The target is a DUF4911 domain-containing protein from Geobacteraceae.

Target sequence: MKARFFKVERSQHAYLTFITESYEGLCTVSTVDNKNGIIRVIAPKGREDELEGLIHALQEEIGMEEIIDYE

Starting binder: GSEEEKSASKAEFKNLVEQLLKELEKLEKAIKAGDEAAKEEVTKKVLKYHRLAFRAYRKIKKEGSADKEDERIYKRVRKKARDVFQKLAQ

Backbone model:
Amino acid sequence: MKARFFKVERSQHAYLTFITESYEGLCTVSTVDNKNGIIRVIAPKGREDELEGLIHALQEEIGMEEIIDYE
Amino acid sequence: GSEEEKSASKAEFKNLVEQLLKELEKLEKAIKAGDEAAKEEVTKKVLKYHRLAFRAYRKIKKEGSADKEDERIYKRVRKKARDVFQKLAQ
């Protein structure tokens, strides 16, 4: 299971959490750097298509910039 | 038919968006009233319909039946949901 990291404006973190938690078992979202707005997404195998669809929709809506090779 | 299935999918999408809007209005009222029990109960319903509307929209897009009106309706309800959740988090 591979972690993905995104920069998301802090004002959008509550919305992101509410939405992603409603997709029980799709992914786990956590804040790893609150000051800089960095969040981590971890997902089990098997639902990658649905996860990408959700991430794409969120990127259109709230501006989620993926950070490749974070850390 | 395929056209009957596409028409049913679009109708289901619009119905789910309408339900989401109704629950969002209820959540706004609960927030204004400071009704913590209603906020919790209605939040669960909002999240349910938000998920169902998302899946329904993905379906009509994959089927090729989503049009400009469907897209406009979906974007509007998602914006409304975002605004309400930001108020809830305050």
């Amino acid at each position: 299971m591979k972690a993905r990291f995104f920069k998301v404006e802090r004002s959008q973190h509550a919305y992101l959490t509410f939405i992603t938690e409603s997709y029980e078992g799709l992914c786990t979202v956590s804040t790893v750097d609150n000051k800089n707005g960095i969040i981590r997404v971890i997902a089990p195998k098997g639902r990658e298509d649905e996860l990408e669809g959700l991430i794409h929709a969120l990127q259109e809506e709230i501006g989620m910039e993926e950070i490749i090779d974070y850390e | 038919g395929s056209e009957e299935e596409k028409s049913a999918s679009k109708a289901e999408f619009k119905n789910l968006v309408e339900q989401l809007l109704k629950e969002l209005e209820k959540l706004e009222k609960a927030i204004k009233a400071g009704d913590e029990a209603a906020k919790e109960e209605v939040t669960k319903k909002v999240l349910k319909y938000h998920r169902l509307a998302f899946r329904a929209y993905r379906k009509i897009k994959k089927e090729g039946s989503a049009d400009k009106e469907d897209e406009r309706i979906y974007k509007r309800v998602r914006k409304k949901a975002r605004d309400v959740f930001q108020k809830l988090a305050q």

All structures and rankings here are computed predictions, with no measured affinities behind them.

The first variant carried p.Leu47Thr in binder helix 2. The starting design had no reliable placement on the target, so Leu47 had no assignable contacts. The ranking held level, and the smaller, polar threonine left the placement just as uncertain.

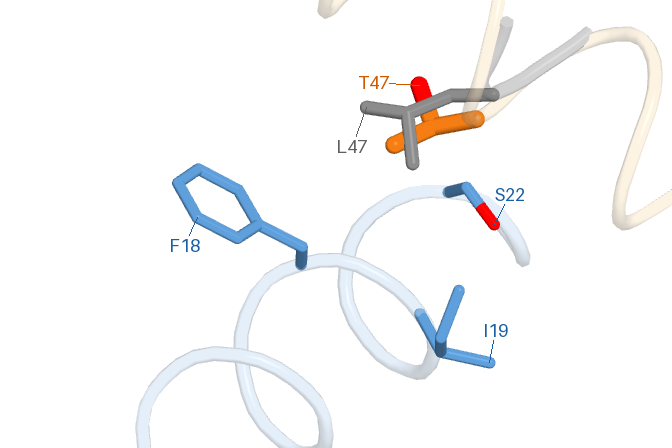
Binder p.Leu47Thr near target Phe18, Ile19 and Ser22, with the old side chain gray, the new one orange and target residues blue. Only one of the repeated predictions is pictured each time, with dashes for its possible hydrogen bonds; the text goes by what most predictions agree on, which may be fewer bonds.

In helix 3, p.Asp70Ile replaced an acid that also lacked defined contacts. This variant ranked about the same and remained unplaced.

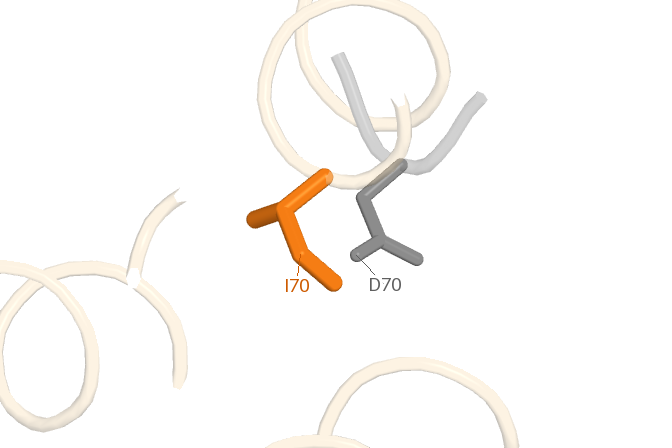
Binder p.Asp70Ile, with no target residue close enough to draw.

Next came p.Arg55Lys, p.Lys79Asn and p.Gln86Thr, still on the unplaced start. The ranking hardly moved, so the start remained the parent sequence. Lys55 grazed target Glu50, while Asn79 and Thr86 found no consistent partner.

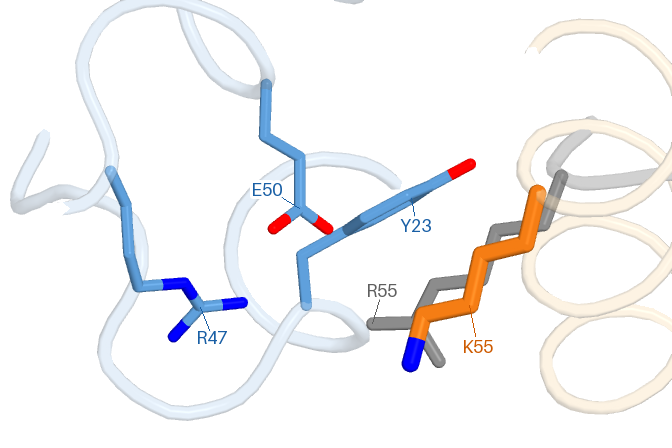
Binder p.Arg55Lys with target Tyr23, Arg47 and Glu50.

The pair p.Arg51Lys and p.Phe54Ala changed two helix 2 residues with no established contacts. It ranked higher and became the parent sequence. The binder now had a defined position, with Lys51 against target Ser22 and Ala54 against target Tyr23. Removing the bulky ring may have let the helix approach, though neither mutation was tested alone.

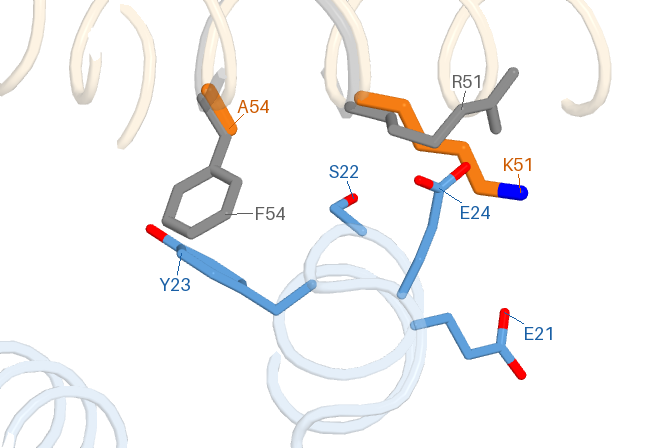
Binder p.Phe54Ala and p.Arg51Lys with target Glu21, Ser22, Tyr23 and Glu24, the old binder laid onto the new pose.

With p.Lys51Tyr and p.Arg55His, rings replaced a lysine lying against target Ser22 and an arginine salt-bridged to target Glu24. The variant ranked lower and could not be placed reliably. Removing two positive charges near that glutamate was a plausible cause.

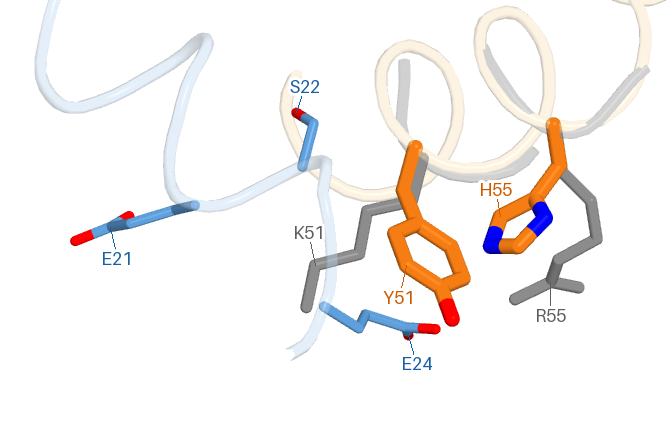
Binder p.Lys51Tyr and p.Arg55His with target Glu21, Ser22 and Glu24, the variant laid onto the earlier pose.

Another variant combined p.Leu47Ile and p.Arg78Asn. Leu47 had touched target Phe18, while Arg78 had hydrogen-bonded to target Tyr15, leaned on Ile19 and formed a salt bridge with Glu61. It ranked far lower, with no dependable docking. Short, neutral asparagine probably could not do the arginine's jobs, although isoleucine's branching may also have mattered.

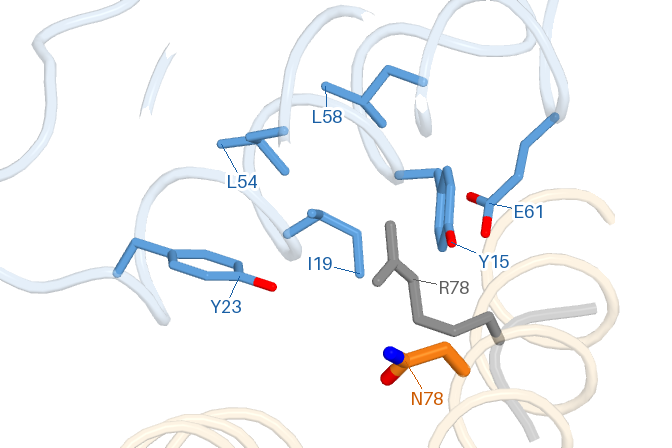
Binder p.Arg78Asn with target Tyr15, Ile19, Tyr23, Leu54, Leu58 and Glu61.

In helix 3, p.Ala81Leu and p.Gln86Ile altered an alanine touching target Tyr15 and a glutamine hydrogen-bonded to target Gln12. A higher ranking made this the parent sequence. Leu81 reached target Phe18 as well as Tyr15, and Ile86 brushed target Ser11 and Gln12. Added nonpolar surface may have helped, but the credit could not be divided.

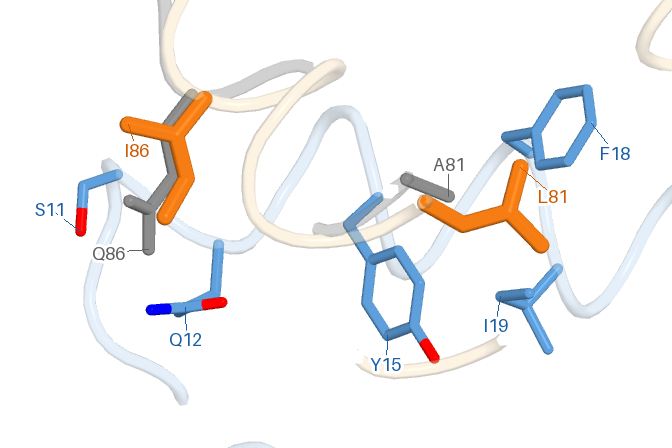
Binder p.Ala81Leu and p.Gln86Ile with target Ser11, Gln12, Tyr15, Phe18 and Ile19.

Then p.Phe85Trp and p.Ala89Leu enlarged a ring resting on target Tyr15 and Phe18 and an alanine skimming target Ala14. The result ranked much lower. Both kept their partners, but binder Val46, Leu47 and Lys51 lost contact with target Phe18, Glu21 and Ser22, respectively. The extra bulk seemingly levered helix 2 away.

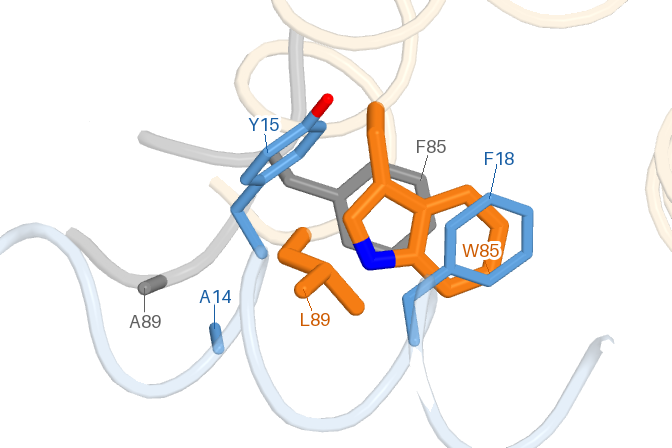
Binder p.Phe85Trp and p.Ala89Leu with target Ala14, Tyr15 and Phe18.

The mutations p.Ala54Leu, p.Tyr74Leu and p.Arg82Met came together. Ala54 had touched target Tyr23, Tyr74 had hydrogen-bonded to it, and Arg82 had lain across target Gln12, Tyr15, Glu61 and Ile62. This set ranked lower. Leu54 added target Ser22, but Leu74 had no stable contact, Met82 kept only Tyr15 and Glu61, and binder Arg78 lost its hydrogen bond to Tyr15. Crowding at 54 or the weakened polar network could have been responsible.

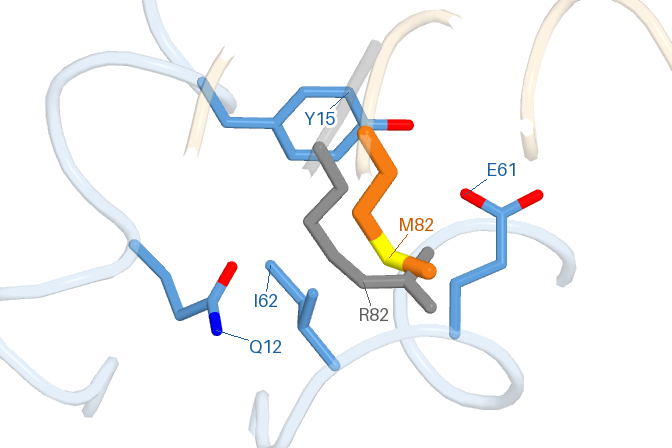
Binder p.Arg82Met with target Gln12, Tyr15, Glu61 and Ile62.

Three neighbors of target Phe18 changed in p.Val46Ala, p.His50Met and p.Phe85Met. His50 had also hydrogen-bonded to target Ser22, and Phe85 had touched target Tyr15. The trio ranked higher and was carried forward. Ala46 still met Phe18, Met50 gave up the hydrogen bond but reached target Ile19, and Met85 added target Ala14, while binder Arg82 left target Gln12. Flexible methionines may have molded to this hydrophobic patch better than rigid rings.

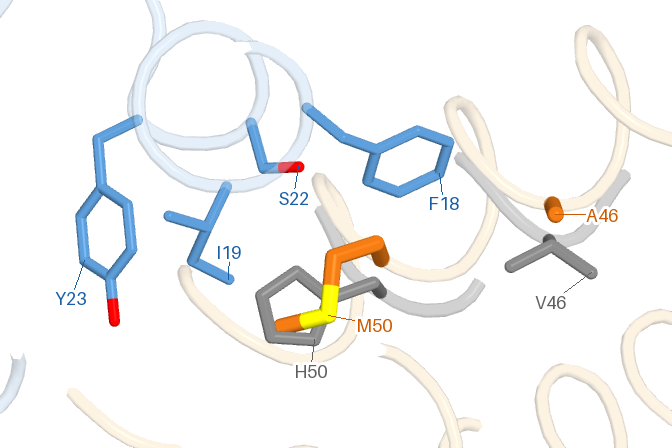
Binder p.His50Met and p.Val46Ala with target Phe18, Ile19, Ser22 and Tyr23.

A broader variant made p.Leu47Phe, p.Arg58Lys, p.Leu81Tyr and p.Arg82Lys. On the target, Leu47 had contacted Phe18, Glu21 and Ser22, Arg58 had paired with Glu50, Leu81 had touched Tyr15 and Phe18, and Arg82 had touched Tyr15. It ranked far below the parent sequence and had no trustworthy placement. Forcing tyrosine against two target rings was one possible cause among the four mutations.

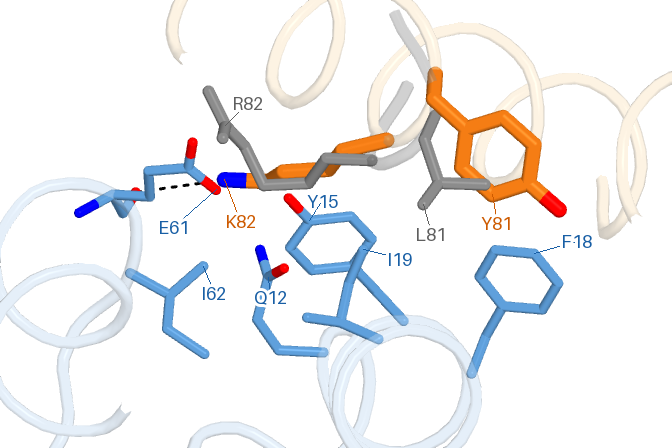
Binder p.Arg82Lys and p.Leu81Tyr with target Gln12, Tyr15, Phe18, Ile19, Glu61 and Ile62.

On its own, p.Leu81Ala reverted the leucine lying against target Tyr15 and Phe18. The reversion ranked higher and was kept. Alanine touched both rings, so a methyl group apparently sufficed and perhaps allowed a closer fit. The earlier gain may therefore have come from Ile86, although the surrounding residues had since changed.

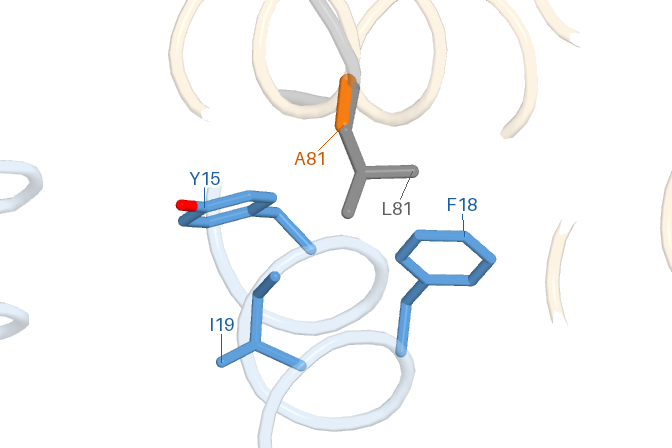
Binder p.Leu81Ala with target Tyr15, Phe18 and Ile19.

The next set was p.Met50Ile, p.Arg55Tyr, p.Ala81Gly and p.Met85Val. Met50, Ala81 and Met85 had surrounded target Phe18, and Arg55 had paired with target Glu24. The variant ranked much lower, its position no longer well defined. Shorter, beta-branched side chains and a helix-weakening glycine probably disturbed the core, and a salt bridge partner was gone too.

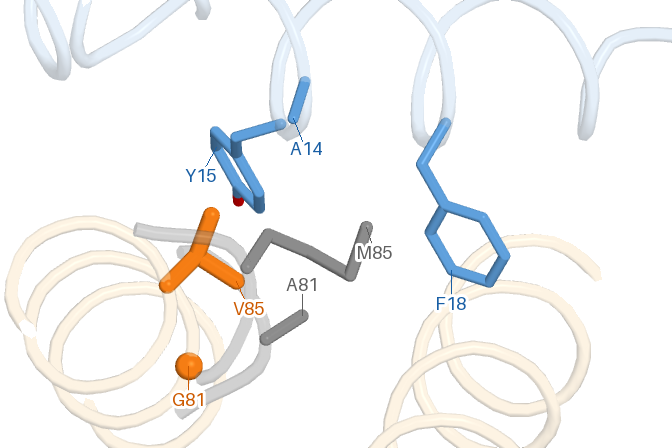
Binder p.Met85Val and p.Ala81Gly with target Ala14, Tyr15 and Phe18.

Another combined p.Leu47Phe, p.Arg58Glu, p.Arg78Lys and p.Ala89Val. On the target, Leu47 had touched Phe18, Glu21 and Ser22, and Arg58 had paired with Glu50. Arg78 had engaged Tyr15, Ile19, Tyr23 and Glu61, while Ala89 had grazed Ala14. The ranking was essentially unchanged, and the parent sequence stayed. Phe47 lost Ser22, Glu58 sat by the like-charged Glu50, and Lys78 kept Ile19 and the Glu61 salt bridge without the tyrosine hydrogen bonds. Val89 settled onto Ala14 and binder Lys51 paired with target Glu24, so gains may have offset losses.

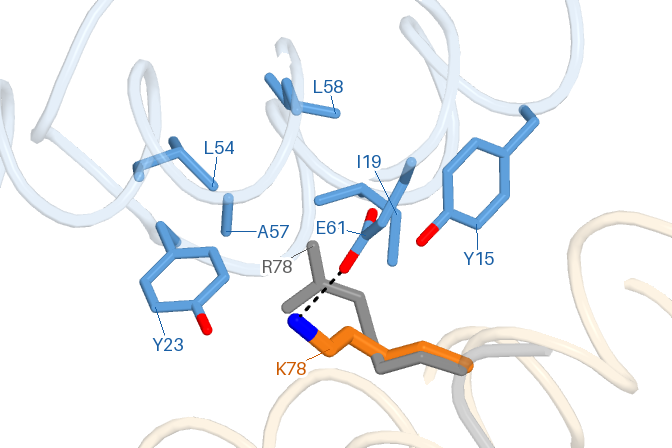
Binder p.Arg78Lys with target Tyr15, Ile19, Tyr23, Leu54, Ala57, Leu58 and Glu61.

The single mutation p.Arg58Leu removed an arginine salt-bridged to target Glu50 but also close to target Arg47. It ranked higher and became the parent sequence. Leu58 only brushed Glu50, and binder Lys51 gained a salt bridge with target Glu24. A neutral residue plausibly suited this spot, where either charge had a like-charged neighbor.

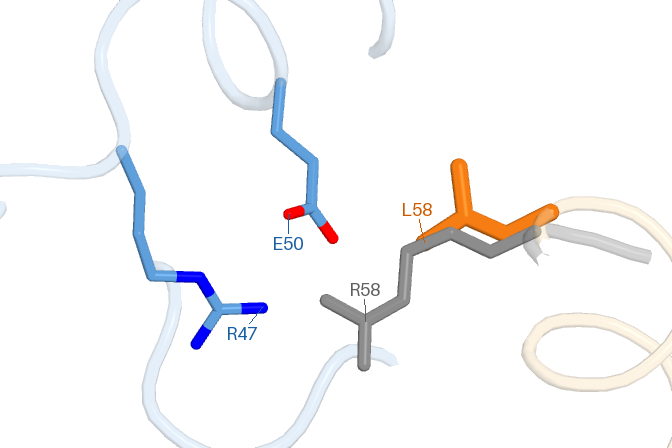
Binder p.Arg58Leu with target Arg47 and Glu50.

Then came p.Lys32Asn, p.Thr43Tyr, p.Lys62Arg and p.Tyr74Met. Neither lysine had a steady partner, Thr43 had grazed target Phe18, and Tyr74 had hydrogen-bonded to target Tyr23. The combination ranked higher and was retained. Tyr43 rested on Phe18, and Arg62 paired with target Glu50 despite nearby target Arg47. Asn32 stayed off the interface, Met74 only skimmed Tyr23, and binder Leu47 left target Glu21. The new aromatic contact and salt bridge likely outweighed the losses.

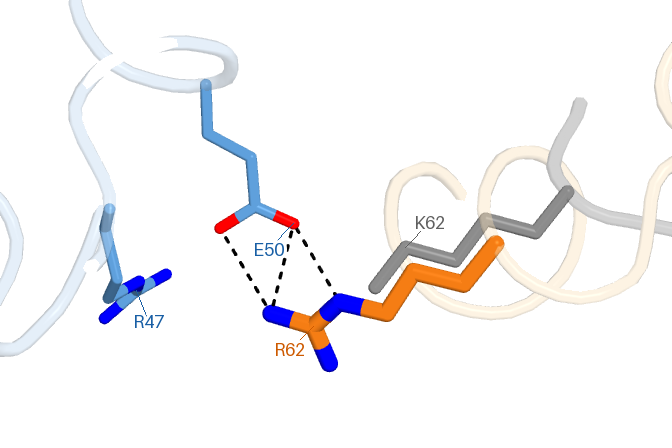
Binder p.Lys62Arg with target Arg47 and Glu50.

That variant was the best overall, ranking far higher than the start, with a confidently predicted interface.

Final binder: GSEEEKSASKAEFKNLVEQLLKELEKLEKAINAGDEAAKEEVYKKALKYMKLAARAYLKIKREGSADKEDERIMKRVRKKARDVMIKLAQ

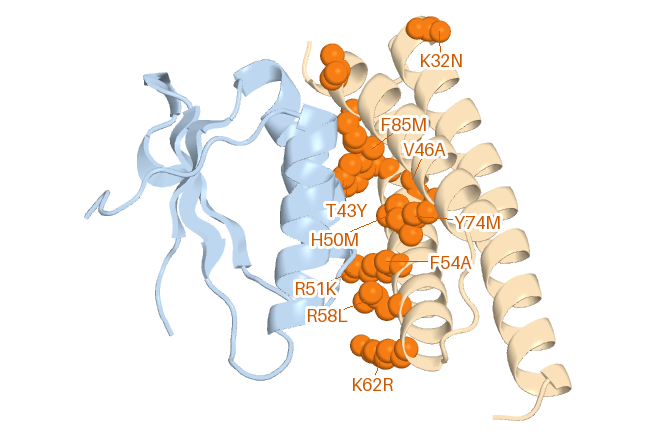
The final complex, with the target pale blue, the binder pale orange and side chains differing from the start as orange spheres.

The predictions favor a close, largely nonpolar fit over target Tyr15, Phe18, Ile19 and Tyr23. On the binder, that means methionines at 50 and 85, Tyr43 and Leu47 against Phe18, and small alanines at 46, 54 and 81. Around this core they favor long, positive side chains: binder Lys51 for target Glu24, Arg62 for Glu50, Arg78 for Glu61 and both tyrosines, and Arg82 for Gln12, Tyr15 and the Glu61 backbone. Binder position 58 did best with neutral leucine.

They disfavor extra bulk at binder 81 and, less certainly, at 54 and 85. Shortening the methionines, putting rings at 51 or 55, and removing the charge at 78 or 82 also look unfavorable, although those warnings all come from mutations tested in groups.